The starting design was a 125-residue nanobody that the model could not place with confidence on its target, the addiction module toxin RelE from Micrococcales.

Target sequence: MKPLDFSPLADEKWAYIVEHDRKLAEAIDPVFDRIESGALPGQMFDNHARFTTVRVHGRDEICAVVWEVKDDHLYVVYVGRSPVS

Starting nanobody: QVQLVESGGGSVQAGGSLRLSCAASGTVSLIEIMGWFRQAPGKEREGVAALATGDGTTYYADSVKGRFTVSLDNAKNTVYLQMNSLKPEDTALYYCAARNIFRPENPVNFNAYYWGQGTQVTVSA

In silico complex, binder last:
């Protein structure tokens, strides 16, 4: 199992979400577990990146998590509003 | 944006004590659980002790209950692991770990986002 690591941008966005939108943070947090365990392979995004989408039940806004698979870790490069919406 | 730095590892004889420290910096106010993991050579990393930062509740692996105590100094943003009655089986690389969201289902073996580089503890017979 490869540990998760965050780019500086993703870390900043994640910290903002944790601080200001608890319900969204709680919806995203289990996704990180599933990515780390390998239970969520994601869809291909931009050659070497994978993504998944996340929404809070009852909200229209769609958020995305984008990550890269590295040799010794999984590298989260984006957390936030989905670029397709 | 959280950095964790462990210190306090070393060598002791069985029955001895050590105290590990983990200094946290960065956005530490957003951390809801901190804890200690260990990994012996050829074994999987395992949770040892954890502390929920909201109410101070502590959690321990069965193998260390009664011997280890985890605590937090909020003024210094430092988590401690007091290890007493050490056994050779406690020999491992010890890691400090943290996560933003606390979920109570598996607090000792929580999936951490932030890790220190580890400090070695060696207990000789």
């Amino acid at each position: 199992m490869k540990p998760l690591d965050f780019s500086p941008l993703a870390d900043e966005k994640w910290a903002y979400i944790v601080e200001h939108d608890r319900k969204l943070a709680e919806a995203i947090d289990p996704v990180f577990d599933r990515i780390e365990s390998g239970a969520l392979p994601g869809q291909m995004f931009d050659n070497h990146a994978r993504f998944t989408t996340v929404r809070v039940h009852g909200r229209d806004e769609i958020c995305a998590v984008v990550w890269e698979v590295k040799d010794d870790h999984l590298y989260v490069v984006y957390v936030g509003r989905s670029p397709v919406s | 944006q959280v950095q964790l730095v462990e210190s306090g590892g070393g060598s002791v004889q069985a029955g001895g004590s050590l105290r590990l420290s983990c200094a946290a910096s960065g956005t530490v106010s957003l951390i809801e659980i901190m804890g200690w993991f260990r990994q012996a050579p050829g074994k999987e990393r395992e949770g040892v002790a954890a502390l929920a930062t909201g109410d101070g509740t502590t959690y321990y692996a069965d193998s260390v209950k009664g011997r280890f105590t985890v605590s937090l100094d909020n003024a210094k943003n430092t988590v401690y692991l007091q290890m007493n009655s050490l056994k050779p089986e406690d020999t491992a690389l010890y890691y400090c770990a943290a996560r933003n969201i606390f979920r109570p289902e598996n607090p000792v073996n929580f999936n951490a986002y932030y890790w220190g580089q580890g400090t070695q503890v060696t207990v000789s017979a």

All structures and binding effects described here came from computation, not measurement. Numbering is sequential along each chain rather than by an antibody scheme, and residues belong to the nanobody unless assigned to the target.

The first mutant changed Glu32 to Arg in CDR1, and Arg103 to Tyr and Tyr113 to Phe in CDR3. It was less likely to bind, by the model, and the starting design remained the incumbent, the best so far. Neither had a reliable placement to explain the difference.

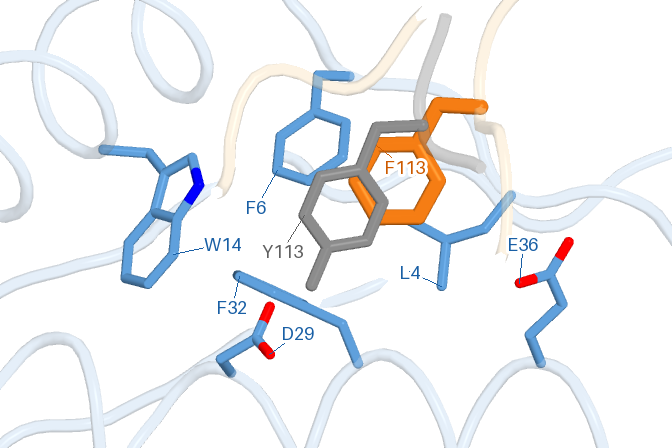
Tyr113 to Phe near target Phe6 and Phe32, with the old side chain gray, the new one orange and target residues blue. Throughout, dashed lines are the polar contacts of just the one model drawn; a bond that most other predictions lack is treated as absent in the text.

Next came Ile101 to Leu, Asn111 to Gly and Tyr113 to Arg, all in CDR3. Together they were predicted to boost binding and were carried forward. The nanobody now had a defined seat: Leu101 lay against helical target residues Val18, Ala25, Glu26 and Asp29, and Gly111 grazed target Asp33. Arg113 formed salt bridges with target Asp29 and Asp33, hydrogen-bonded to the former's backbone and rested on target Phe32. Its positive charge plausibly suited this acidic patch.

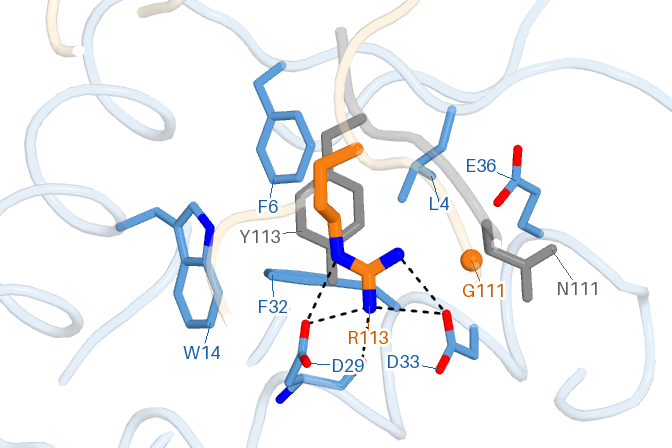
Tyr113 to Arg and Asn111 to Gly, with target Asp29, Phe32 and Asp33.

Arg99 to Lys altered another CDR3 partner of target Asp29 and Asp33, while Gly111 to Leu added bulk beside the latter. The mutant was expected to be a weaker binder. Lys99 kept both bridges and Leu111 packed against target Asp33, but Arg103 displaced Arg113 as a partner of target Asp29, perhaps a poorer arrangement.

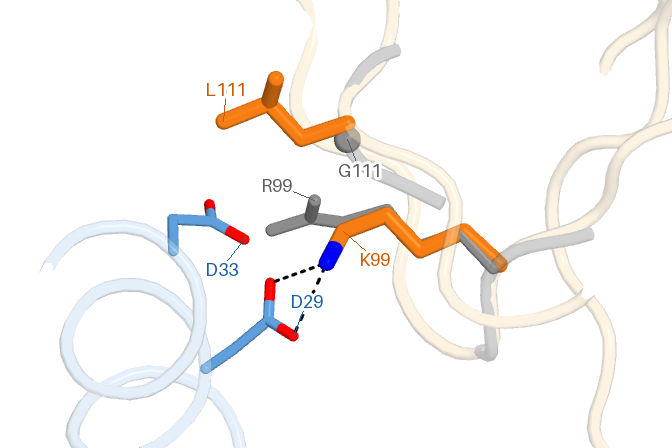
Arg99 to Lys and Gly111 to Leu, with target Asp29 and Asp33.

In CDR1, Leu30 rested on target Ala15, Val18 and Glu19. Changing Leu30 to Tyr, and the salt-bridging Arg99 to Thr, was predicted to diminish binding sharply. No dependable pose remained, possibly owing to lost charge or added bulk.

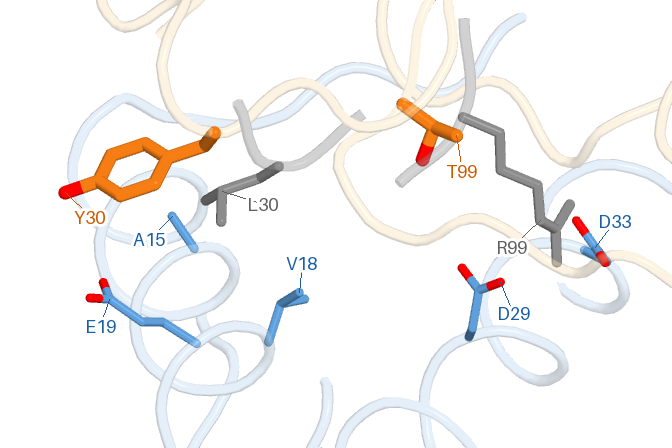
Leu30 to Tyr and Arg99 to Thr, with target Val18, Asp29 and Asp33.

Arg99 to Ser and Arg113 to Tyr replaced both bridging arginines, while Asn100 to Asp altered a residue that hydrogen-bonded to target Trp14 and touched target Val18. By the model, this mutant was far less likely to bind. Its placement was uncertain, and the acidic patch may have repelled the more negative loop.

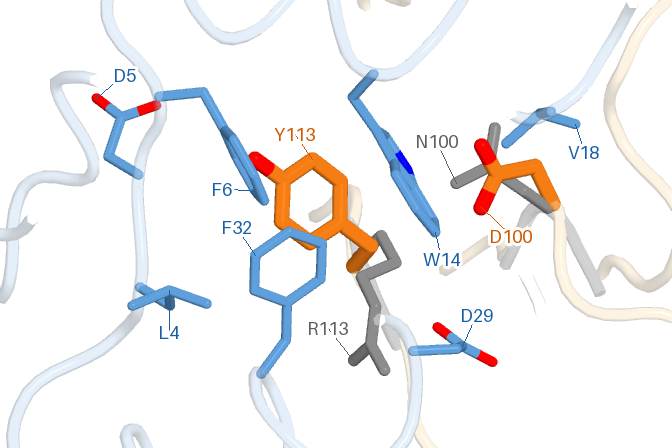
Arg113 to Tyr and Asn100 to Asp, overlaid on the incumbent's pose near target Trp14 and Asp29.

Glu32 to Asp shortened a side chain salt-bridged to target Arg22, and came with Arg99 to His and Arg113 to Lys at the acidic patch. The combination was expected to reduce affinity greatly. The model found no convincing pose, suggesting that reach matters, or that the mostly neutral histidine supplied too little charge.

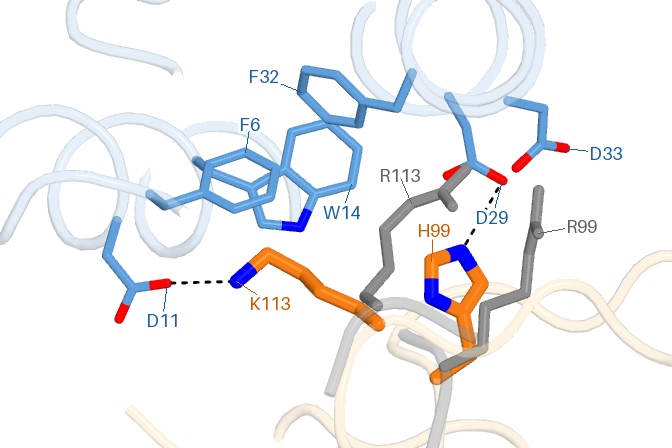
Arg113 to Lys and Arg99 to His, with target Asp29 and Asp33.

Met34 to Leu and Gly54 to Ser changed residues without steady target contacts, while Tyr114 to Asn changed one hydrogen-bonded to target Asp11. Expected to be a stronger binder, this mutant became the incumbent. Asn114 kept the bond, framework residues Glu44 and Arg45 reached target Met1 and Pro3 respectively, and Leu101 traded target Val18 for target Trp14. The nanobody may have settled differently, though no single replacement could be credited.

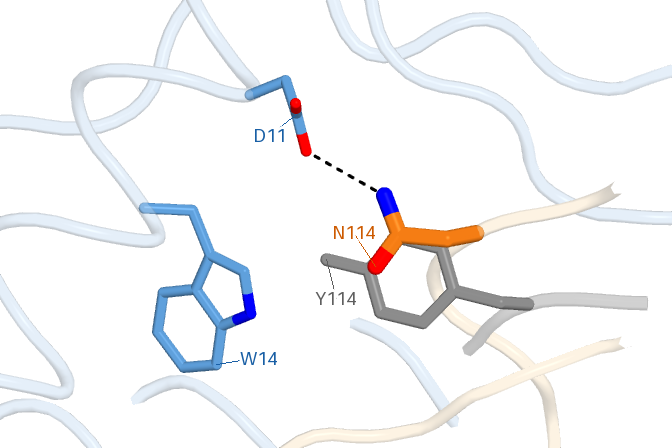
Tyr114 to Asn, with target Asp11 and Trp14.

Leu30 to Phe and Leu101 to Lys replaced two leucines lying on the target's helices. They came with Arg113 to Gly, where the bridging arginine now also touched target Phe6. A steep drop in binding was predicted. The pose became unreliable, plausibly because glycine lost the salt bridges and lysine put charge into a packing site.

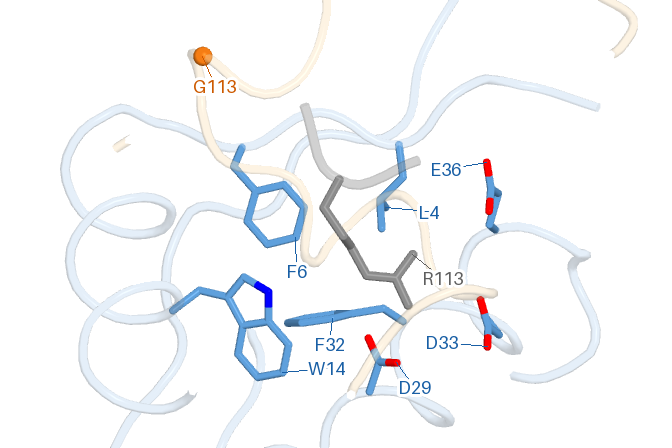
Arg113 to Gly, overlaid on the incumbent's pose near target Phe6, Asp29 and Asp33.

Leu101 to Ile was then tried alone, at a position touching target Trp14, Arg22, Ala25, Glu26 and Asp29. The replacement was expected to enhance affinity and was kept. Ile101 touched only the last three of these, so the contacts did not explain the gain.

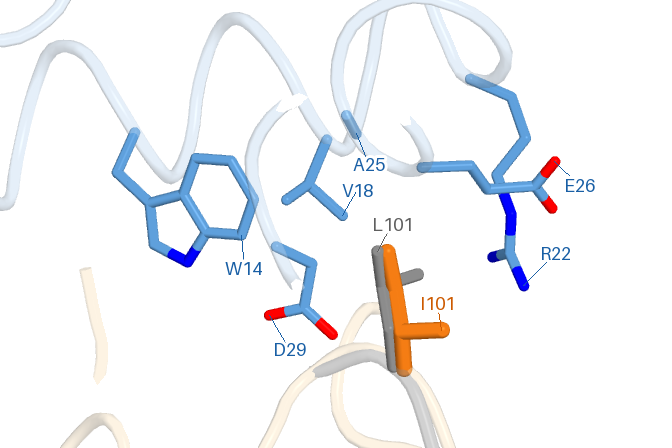
Leu101 to Ile, with target Ala25, Glu26 and Asp29.

Arg103 only brushed target Asp29, Pro30 and Asp33. Changing Arg103 to Ile made the nanobody much less likely to bind, by the model, and left its position unresolved. Because charges attract without close contact, this arginine may have complemented the acidic surface from a distance.

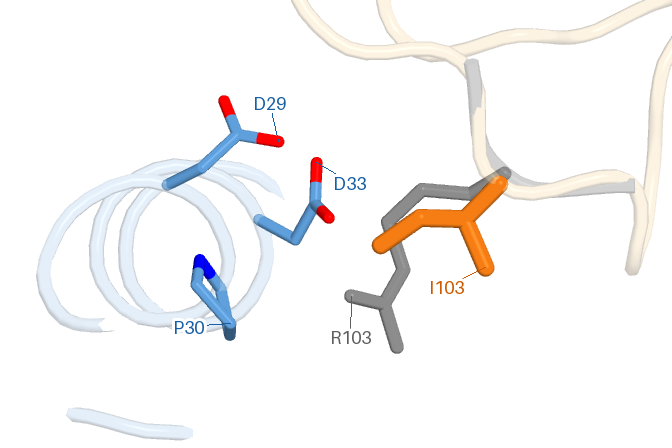
Arg103 to Ile, overlaid on the incumbent's pose near target Asp29, Pro30 and Asp33.

Ile101 to Leu, against target Ala25, Glu26 and Asp29, was paired with Asn114 to His, at the hydrogen bond to target Asp11. The pair was predicted to boost binding and gave a new incumbent. Leu101 added target Val18 and Arg22, and Leu30 picked up target Ala15, while His114 merely skimmed target Asp11. Broader packing may have helped, but isoleucine had been preferred in isolation, so leucine could not take the credit alone.

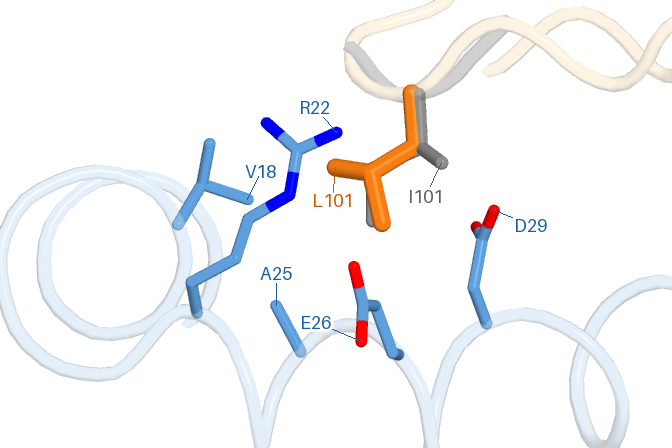
Ile101 to Leu, with target Val18, Arg22 and Ala25.

Leu101 to Val shortened that packing side chain, and Arg103 to Phe replaced a light contact with target Asp29 and Pro30. The result was expected to be a far weaker binder. It could not be placed reliably, perhaps again for want of the charge at 103.

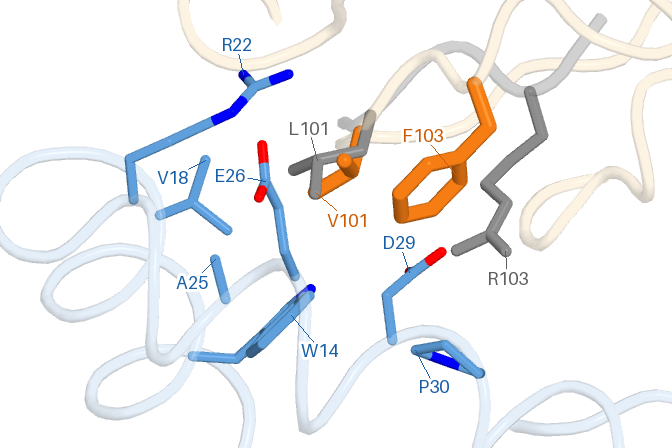
Leu101 to Val and Arg103 to Phe, with target Ala25, Asp29 and Pro30.

Leu30 to Gly, over target Ala15, Val18 and Glu19, accompanied Arg113 to Gln at the acidic patch. Affinity was expected to fall substantially. Gly30 scarcely reached target Val18, and Gln113 hydrogen-bonded to target Trp14 and Asp29. These bonds, and a new bridge from Arg103 to target Asp29, apparently could not repay the lost packing and charge.

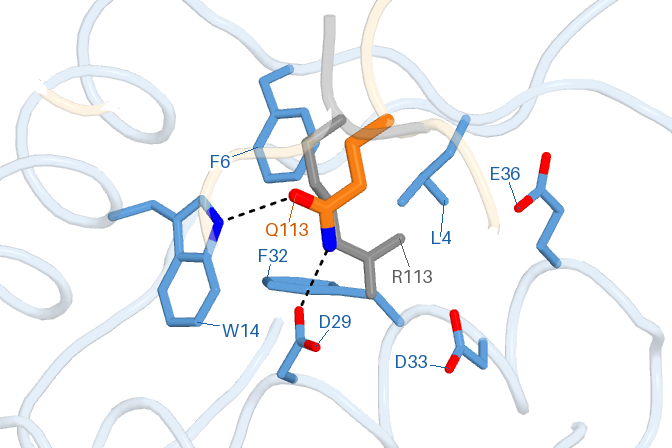
Arg113 to Gln, with target Phe6, Trp14 and Asp29.

Ala112 to Leu enlarged a CDR3 residue in glancing contact with target Leu4. This was predicted to diminish binding severely, and no trustworthy pose emerged. The position probably lacked room for leucine.

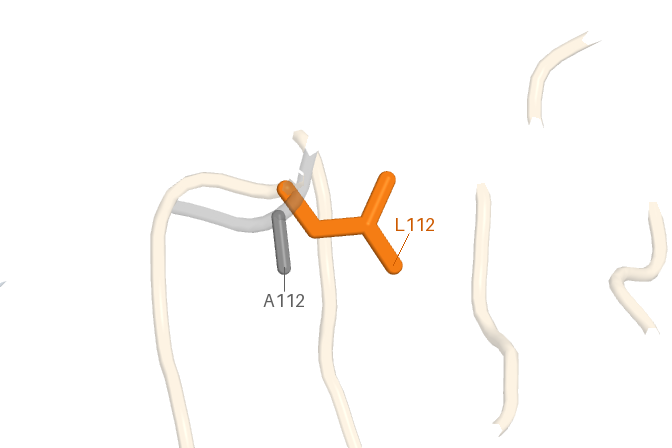
Ala112 to Leu, with no target residue close enough to be drawn.

Another mutant combined Leu30 to Phe, Asn100 to Ser and Arg113 to Asn, at residues meeting target Ala15, Trp14 and Asp33 respectively, among others. The model rated it far less likely to bind and could not settle its orientation. Disturbing three anchors at once may have been too much.

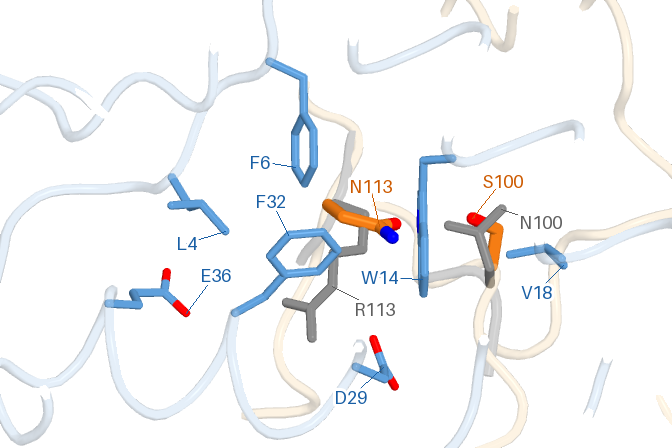
Arg113 to Asn and Asn100 to Ser, overlaid on the incumbent's pose near target Trp14 and Asp29.

Leu30 to Ile reshaped the contact around target Val18, while Arg103 to Tyr and His114 to Tyr replaced residues grazing target Asp29 and Asp11 respectively. A much weaker binder was expected. Ile30 kept leucine's partners and Tyr103 hydrogen-bonded to target Asp29, but Glu44 and Arg45 let go of the target's N-terminus, and Asn100 left target Val18. Lost charge at 103 was again a possible cause.

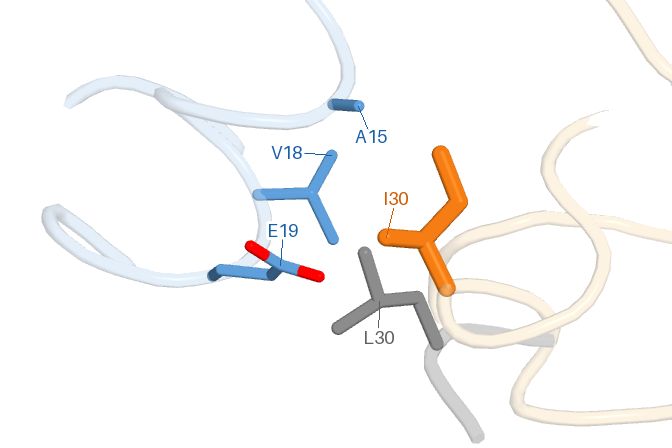
Leu30 to Ile, with target Ala15, Val18 and Glu19.

Asn100 to Tyr, at the hydrogen bond to target Trp14, was joined by Arg103 to Phe beside target Asp29 and Pro30. They were expected to reduce affinity markedly. Both rings found packing, Tyr100 on target Trp14, Ala15 and Val18, and Phe103 on target Glu26 and Asp29. This seemingly did not offset losing the hydrogen bond, the charge and the framework contacts with target Met1 and Pro3.

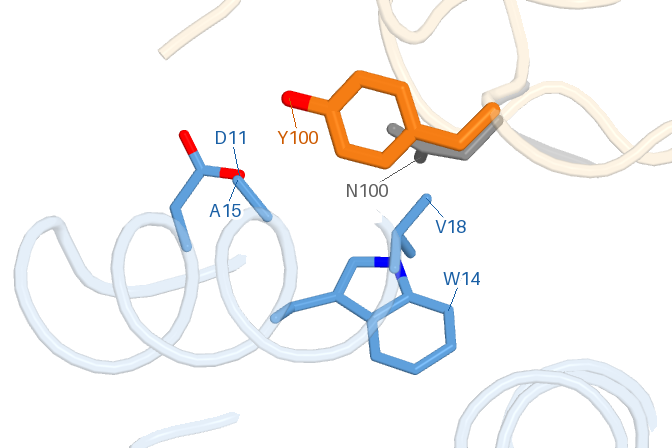
Asn100 to Tyr, with target Trp14, Ala15 and Val18.

Arg99 to Lys, Leu101 to Ile and His114 to Tyr revisited the acidic patch, the packing around target Ala25 and the light touch on target Asp11. Binding was predicted to diminish greatly. Lys99 preserved both salt bridges, yet Ile101 shifted toward target Trp14 and the framework lost target Met1 and Pro3, suggesting a less favorable seating.

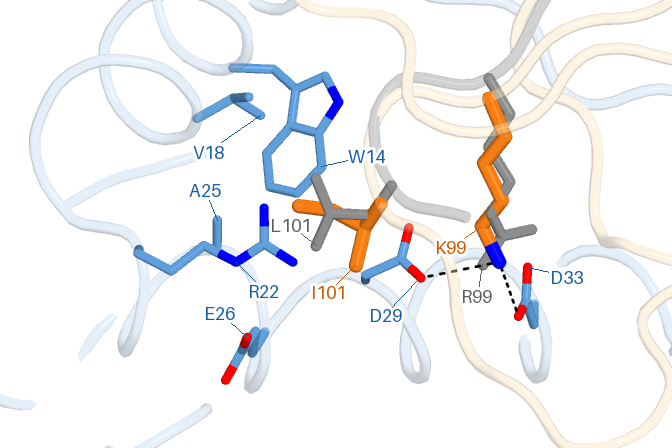
Leu101 to Ile and Arg99 to Lys, with target Trp14, Asp29 and Asp33.

Glu32 to Ala replaced the salt-bridge partner of target Arg22, and Leu101 to Phe enlarged a residue packed against that same arginine and its neighbors. By the model, the mutant was much less likely to bind. Phe101 kept most of the packing and Arg113 gained a bridge to target Glu36, but Ala32 made no steady contact and Leu30 left target Ala15. CDR1 may have lost its hold.

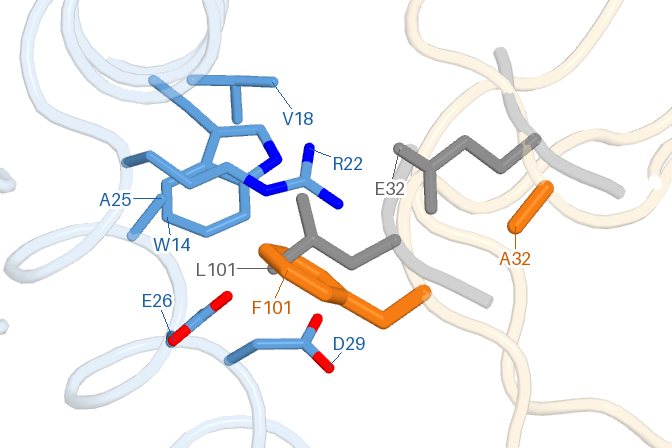
Leu101 to Phe and Glu32 to Ala, with target Trp14, Arg22 and Glu26.

The best design overall was therefore the incumbent carrying Met34 to Leu, Gly54 to Ser, Ile101 to Leu, Asn111 to Gly, Tyr113 to Arg and Tyr114 to His. It had a confidently predicted interface and was expected to be a far stronger binder than the starting nanobody.

Final sequence: QVQLVESGGGSVQAGGSLRLSCAASGTVSLIEILGWFRQAPGKEREGVAALATSDGTTYYADSVKGRFTVSLDNAKNTVYLQMNSLKPEDTALYYCAARNLFRPENPVNFGARHWGQGTQVTVSA

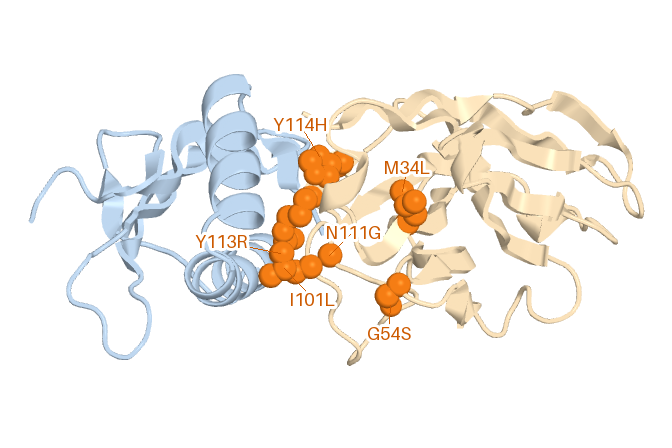
The final complex, with the target pale blue, the nanobody pale orange and side chains that differ from the start as orange spheres.

Against this target, the predictions favored positive charge in CDR3: Arg99 and Arg113 bridging target Asp29 and Asp33, with Arg103 nearby. They also favored aliphatic packing on the helices from Leu30 and from leucine or isoleucine at 101, the choice depending on context. Glu32 paired with target Arg22 and Asn100 hydrogen-bonded to target Trp14. The framework completed the interface, with Gln1 on target Asp11 and Glu12, Glu44 at target Met1, and Arg45 and Trp115 on target Pro3.

The clearest things to avoid, each tested alone, were a hydrophobic isoleucine in place of Arg103 and a bulky leucine in place of Ala112. Every mutant that replaced Leu30, Glu32, Arg99, Asn100 or Arg113 was also predicted to bind less well, although always alongside other changes. Added aromatic packing never made up for a lost charge in these predictions.